# Designing a minibinder against HemP

A lysine stands out on the target surface considered here, its long, positively charged side chain set among leucines, isoleucines, threonines and an arginine. The target is the hemin uptake protein HemP from an unclassified Polynucleobacter, and the binder is a 93-residue miniprotein. All structures and binding outcomes here are predicted, not measured.

Target sequence: MDCNLGKIDLDMTQKEETLKPSAPISSNDMWVYRSEELFGSKSAIQINHHGVIYTLRITQLGKLILTK

Starting binder: GISVAELRRHWARQLERDALDILNEYMKIIAQGGPPPENVIALDPMYDPNGRLVTVLAVEIDMRGARSRRARLRAIRRARRRSMERFLRRLEQ

Folding the sequences together gives this model.
Amino acid sequence: MDCNLGKIDLDMTQKEETLKPSAPISSNDMWVYRSEELFGSKSAIQINHHGVIYTLRITQLGKLILTK
Amino acid sequence: GISVAELRRHWARQLERDALDILNEYMKIIAQGGPPPENVIALDPMYDPNGRLVTVLAVEIDMRGARSRRARLRAIRRARRRSMERFLRRLEQ
């Protein structure tokens, strides 16, 4: 948790089974996910969309890339 | 202000540094033994020399047919430079 950005509203956007990953926040009719909360200690995550797996990756230098 | 020529020079250095980073990540995927991804989408925040965000380039890099490390690096370089040049031409118009 980022205490410098810690607002109570961050807890109010919980929409998942309370397991993982950290819940997003709501802003301007969209959910906002922070990369450090979404990735945690991993450098890659998968998004299964209708059976197609997209992998979001953070490179060694911190660049965000998407592979399919 | 900062000229398009200054932006082009600054961004060319950034894109070259980051090209090897993207390639290394791609090569890690191949080392895992799965089929090589056919496409990579790079999200390139582009800053001016003063550190201000100018734009974010979303660059689709076609890796099909690039089977050697050098060919893959060429694909990464070409796609990202083309995206940069399209943006810079819009600024000049």

The site runs from the target's Arg57 to Lys68, two strands joined by a loop. Residues in that range are the target's unless stated otherwise, and all others are the binder's. Each trial modifies the reference, the best design so far.

## Trial 1: positions 18 and 25

With glutamine in place of Asp18 and tyrosine in place of Glu25, computed binding drops steeply. In the reference, these acids on the binder's first helix form salt bridges with Lys63 and Arg57, respectively. The variant has no reliable pose, plausibly because neutral side chains cannot supply either charge pair.

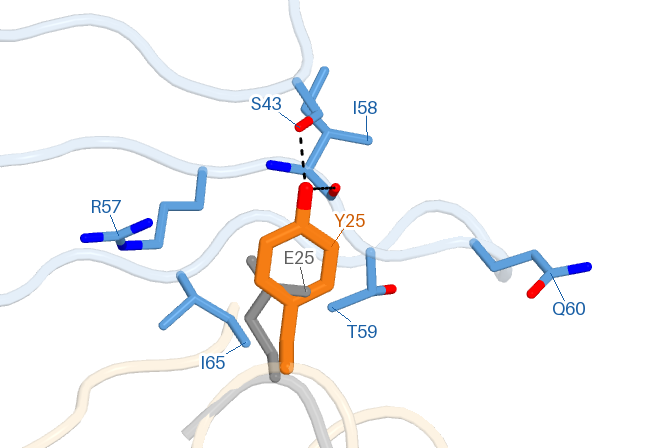
Tyrosine in place of Glu25 near the target's Arg57, Thr59 and Ile65, with the old side chain gray, the new one orange and target residues blue. Throughout, dashed lines are the polar contacts of just the one model drawn; the description keeps to bonds found in a majority of the models.

## Trial 2: positions 17, 21 and 44

Phenylalanine in place of Arg17, tyrosine in place of Asp21 and phenylalanine in place of Asp44 leave the design far behind in the prediction. On the first helix, Arg17 only grazes Leu61, but Asp21 hydrogen-bonds to Thr59 and to the backbone of Gln60 and Leu61. Asp44, on the binder's strand, pairs with Lys63. No convincing complex emerges, perhaps because a ring cannot fit the loop as aspartate does.

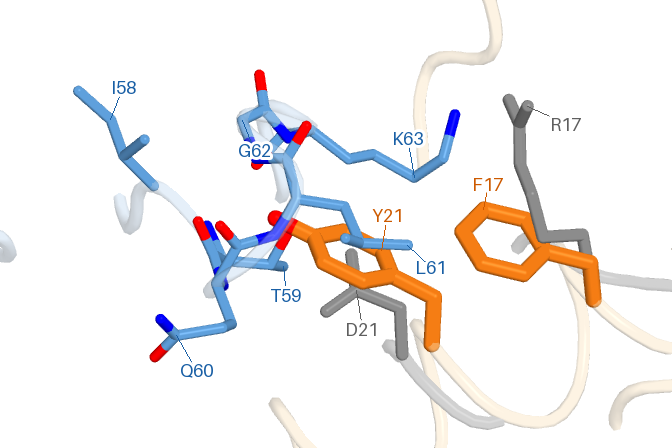
Tyrosine at 21 and phenylalanine at 17, overlaid on the reference pose near Thr59, Gln60 and Leu61.

## Trial 3: positions 21 and 41

Tryptophan in place of Asp21, with tyrosine in place of Ile41, sends computed binding far down. Ile41, on the strand, normally rests against Leu66 and hydrogen-bonds to it through the backbone. The pose is again uncertain, and the loss of Asp21's hydrogen bonds is a likely contributor.

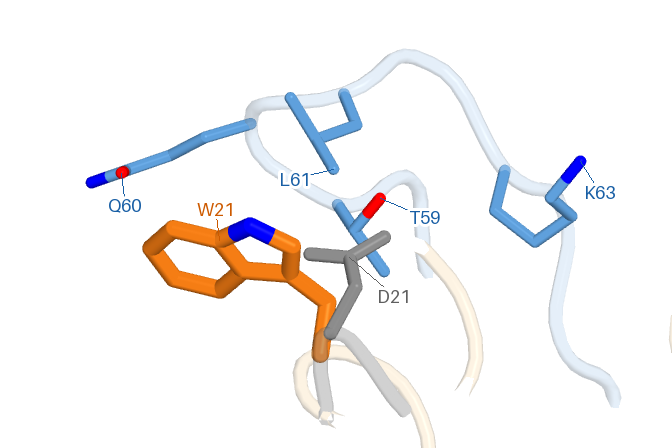
Tryptophan in place of Asp21, beside Thr59, Gln60, Leu61 and Lys63.

## Trial 4: positions 39, 40 and 44

With arginine in place of Asn39, phenylalanine in place of Val40 and isoleucine in place of Asp44, the design comes out ahead in the prediction. All three lie on the strand. Phe40 reaches Thr67 as well as the Ile65 that valine touched, and Ile44 trades a salt bridge for packing against Lys63. Arg39 holds no lasting contact, where asparagine had only marginal ones.

Elsewhere, Ile41 stops packing on Leu66, and Arg80 no longer sits near the like-charged Lys63. Broader nonpolar contact and less repulsion may both help. This becomes the reference.

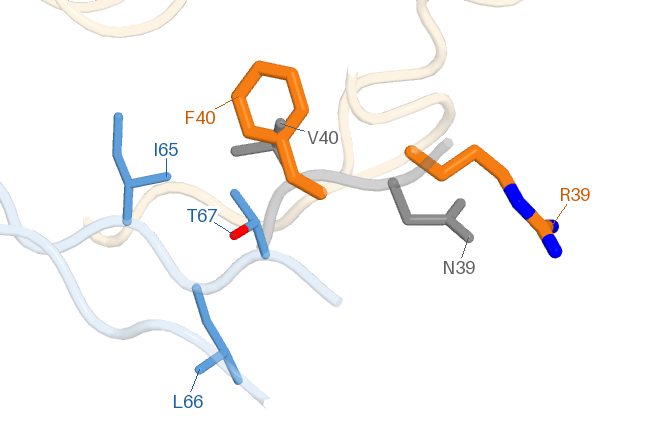
Phenylalanine at 40 and arginine at 39, with Ile65, Leu66 and Thr67.

## Trial 5: positions 17, 37 and 41

Lysine in place of Arg17, arginine in place of Pro37 and methionine in place of Ile41 lower computed binding. Lys17 still touches Leu61, and Met41 keeps the backbone bond to Leu66. Arg37, in a loop, retains the contact with Thr67 and adds a hydrogen bond to the backbone of Lys68. These contacts do not account for the decline.

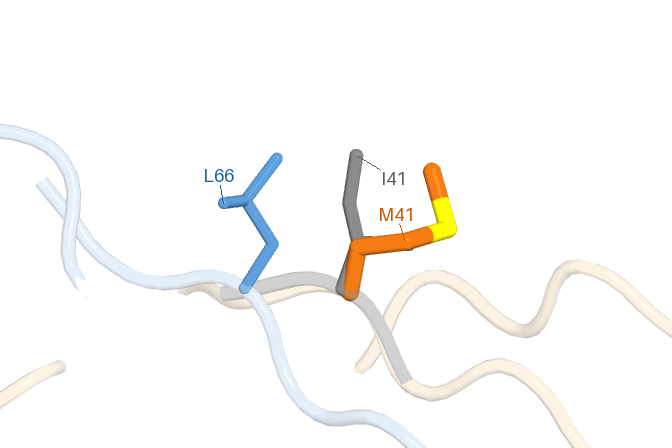
Methionine in place of Ile41, next to Leu66.

## Trial 6: positions 32 and 43

Computed binding goes up with glutamate in place of Gln32 and phenylalanine in place of Leu43. On the first helix, a hydrogen bond to Arg57 becomes a salt bridge. On the strand, Phe43 keeps leucine's backbone bond and packing with Leu64, while offering a larger nonpolar face. Either could contribute, and both enter the reference.

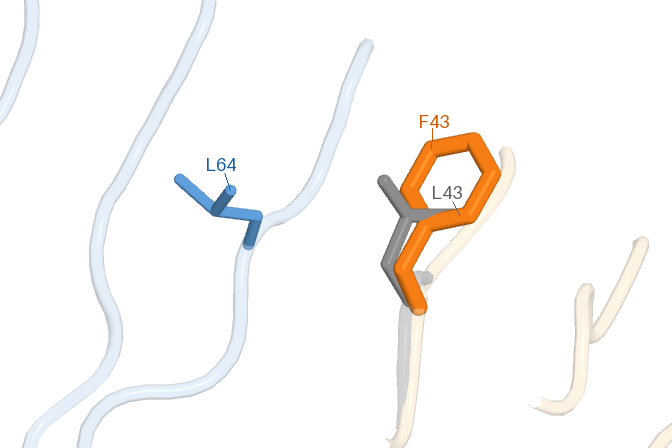
Phenylalanine in place of Leu43, next to Leu64.

## Trial 7: positions 21 and 42

Asparagine in place of Asp21 and glutamine in place of Ala42 put the variant far behind in the prediction. It has no dependable pose. Asparagine is about the size of aspartate, so the loop may need the charged carboxylate itself. Alternatively, glutamine may crowd a strand position where alanine just brushes Leu64 and Ile65.

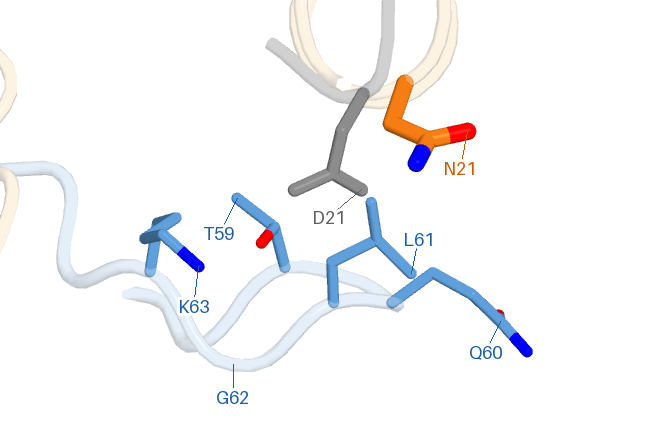
Asparagine in place of Asp21, overlaid on the reference pose near Thr59, Gln60 and Leu61.

## Trial 8: positions 18 and 42

With asparagine in place of Asp18 and histidine in place of Ala42, computed binding falls sharply. The binding mode is unresolved. The changes remove a charge partner for Lys63 and again enlarge position 42, and their effects cannot be separated.

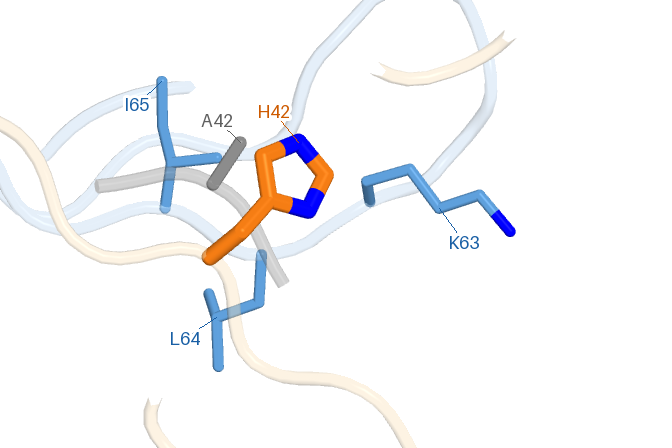
Histidine in place of Ala42, beside Lys63, Leu64 and Ile65.

## Trial 9: positions 21 and 40

The design carrying leucine in place of Asp21 and methionine in place of Phe40 comes out far behind in the prediction. It finds no trustworthy placement. Leucine's side chain cannot hydrogen-bond to the target loop, and methionine replaces the ring covering Ile65 and Thr67. Aromatic, amide and aliphatic replacements of Asp21 have now all accompanied a lost pose, though never as lone changes.

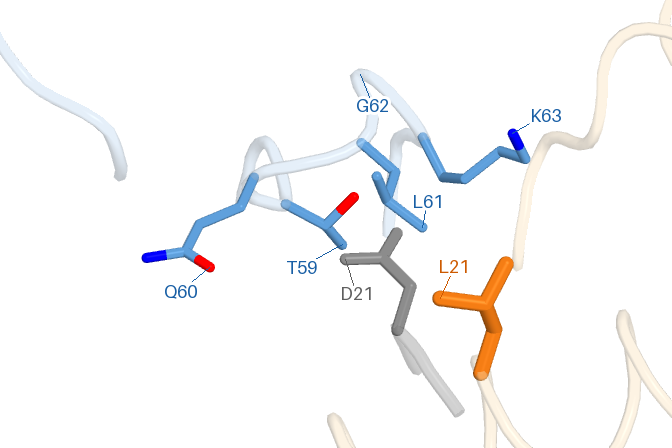
Leucine in place of Asp21, beside Thr59, Gln60 and Leu61.

## Trial 10: positions 32 and 43

Tyrosine in place of Glu32 and leucine in place of Phe43 bring computed binding down. The salt bridge to Arg57 disappears, and tyrosine finds no stable partner. Leu43 keeps the backbone bond and packing with Leu64. The loss could reflect the missing bridge, the smaller side chain at 43, or both.

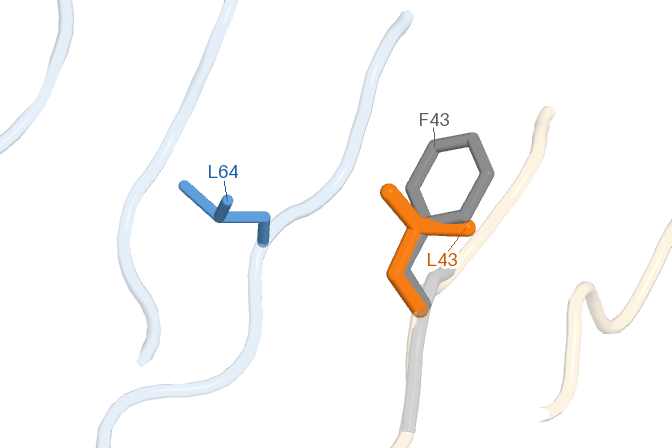
Leucine in place of Phe43, next to Leu64.

## Trial 11: positions 17 and 32

With alanine in place of Arg17 and glutamine in place of Glu32, computed binding holds about level. Position 17 skims Leu61 either way, and Gln32 returns to a hydrogen bond with Arg57. Lys63 gains a salt bridge from Asp21 and packing from Ile22 but loses contact with Pro45. A neutral partner at 32 seems adequate, which hints that Phe43 mattered in trial 6. The reference stays.

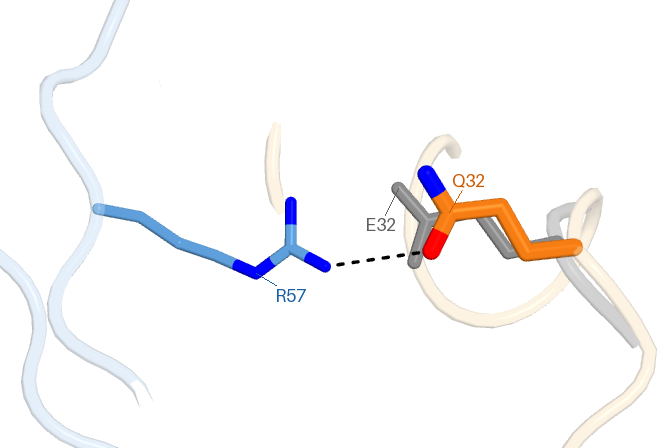
Glutamine in place of Glu32, facing Arg57.

## Trial 12: binder positions 63 and 80

Phenylalanine in place of the binder's Met63 and isoleucine in place of Arg80 move the design ahead in the prediction. Neither position, one in a loop and one on the second helix, steadily touches the target before or after. Elsewhere, Arg17 settles on Leu61 and both Asp21 and Ile22 engage Lys63, while Glu25 leaves Ile65 and Pro45 leaves Lys63.

Similar shifts brought no gain in trial 11, so the effect may be indirect, perhaps through the binder's own packing or its reduced positive charge. Both changes join the reference.

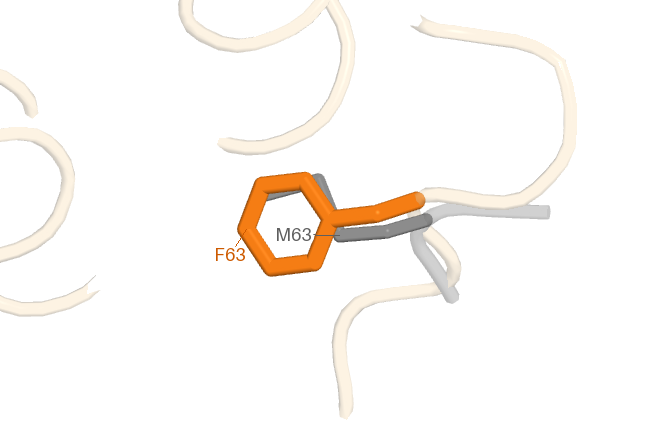
Phenylalanine in place of the binder's Met63, with no target residue close enough to draw.

## Trial 13: positions 29, 32 and 43

Threonine in place of Ile29, aspartate in place of Glu32 and glutamate in place of Phe43 cause a large drop in computed binding. No clear pose remains. The first two shrink helix side chains that meet Arg57, Ile29 by packing and Glu32 by charge. The third puts an acid beside nonpolar Leu64, probably a poor match.

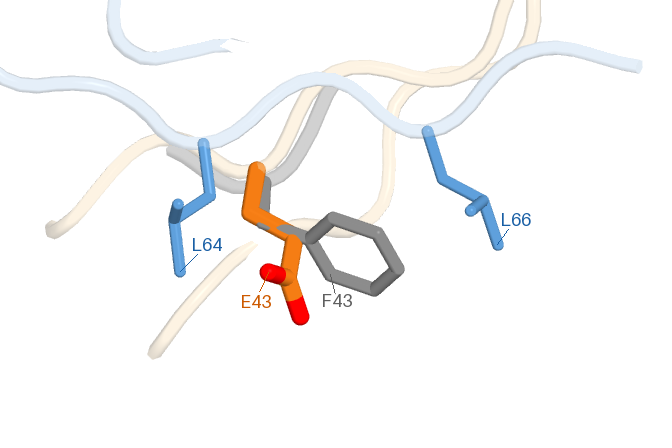
Glutamate in place of Phe43, overlaid on the reference pose near Leu64 and Leu66.

## Trial 14: positions 32, 41 and 44

With leucine in place of Glu32 and tyrosines in place of Ile41 and Ile44, the variant falls far behind in the prediction. Tyr41 adds packing on Leu66, Tyr44 still lies against Lys63, and Glu25 and Ala42 pick up Ile65. However, Leu32 loses Arg57, and both Asp18 and Asp21 lose their salt bridges to Lys63. The extra packing apparently cannot replace those charge pairs.

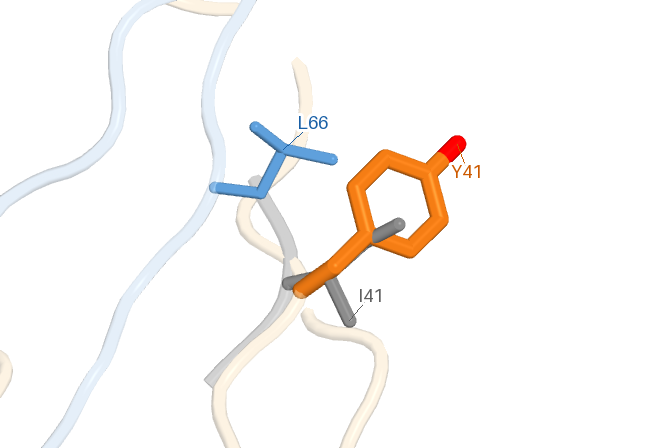
Tyrosine in place of Ile41, next to Leu66.

## Trial 15: positions 22, 40 and 43

Computed binding goes down with phenylalanine in place of Ile22 and methionines in place of Phe40 and Phe43. Phe22, on the first helix, touches Ile65 as well as Lys63, and both methionines preserve the earlier contacts. Glu25 and Pro45 regain packing, but Arg17 and Asp18 lose theirs, and Asp21 loses its bridge to Lys63. The new ring may disturb the helix's seating, or flexible methionines may pack less snugly than rings.

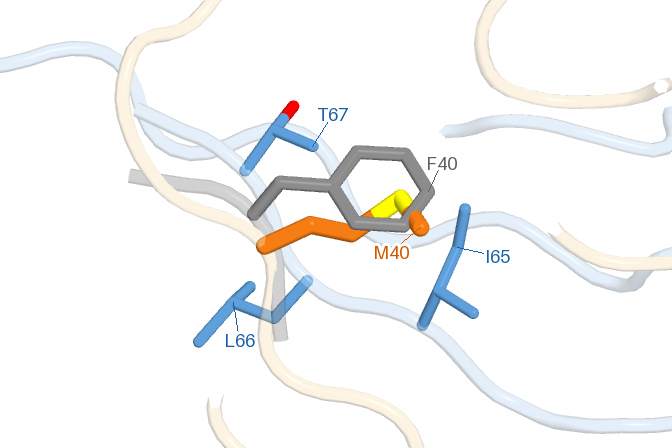
Methionine in place of Phe40, beside Ile65, Leu66 and Thr67.

## Trial 16: positions 18 and 32

Tyrosine in place of Asp18 and serine in place of Glu32 leave the design behind in the prediction. Tyr18 lies against Lys63 but cannot form a salt bridge, and Ser32 no longer reaches Arg57. Asp21 also loses its bridge to Lys63 and Ile22 its packing there, while Glu25 regains Ile65. Poorer pairing with both basic residues is the likely cost.

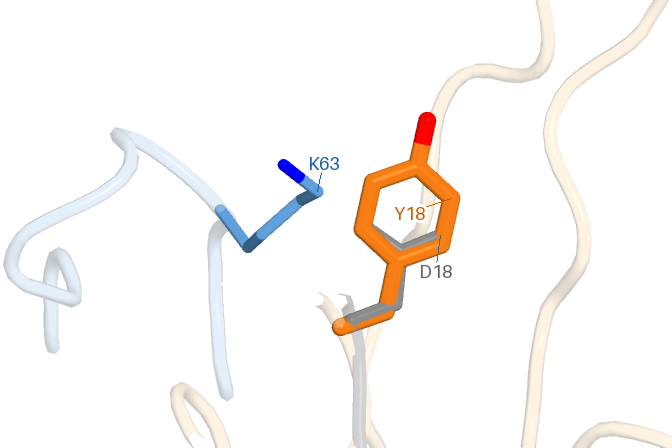
Tyrosine in place of Asp18, beside Lys63.

## What the predictions favor

The best design is that of trial 12, which also carries the changes from trials 4 and 6. It comes out far ahead of the start in the prediction, with a confidently modelled interface.

Final binder: GISVAELRRHWARQLERDALDILNEYMKIIAEGGPPPERFIAFIPMYDPNGRLVTVLAVEIDFRGARSRRARLRAIRRAIRRSMERFLRRLEQ

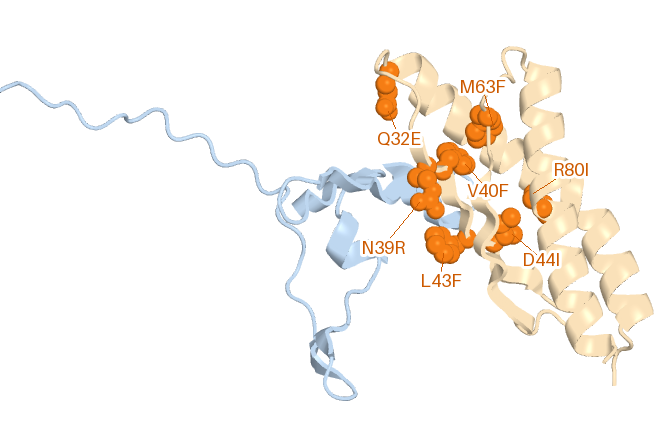
The final complex, with the target pale blue, the binder pale orange and side chains that differ from the start as orange spheres.

The predictions favor a helix that presents acids to this site: Asp21 at the Thr59–Leu61 loop and Lys63, Asp18 at Lys63, and Glu25 at Arg57. Position 32 appears to need a long polar partner for Arg57, either glutamate or glutamine. Ile22 and Ile29 pack against Lys63 and Arg57, respectively.

They also favor a strand that pairs with the target's backbone, with positions 38 and 39 meeting Lys68, 41 meeting Leu66 and 43 meeting Leu64. The preferred side chains are phenylalanine at 40, over Ile65 and Thr67, phenylalanine at 43, and isoleucine at 44, against Lys63.

Because changes always came in groups, each preference is an inference. With that caution, the predictions argue against replacing Asp21, neutralizing Asp18 or Glu25, enlarging Ala42, placing an acid at 43, or adding bulk at the expense of the helix's salt bridges.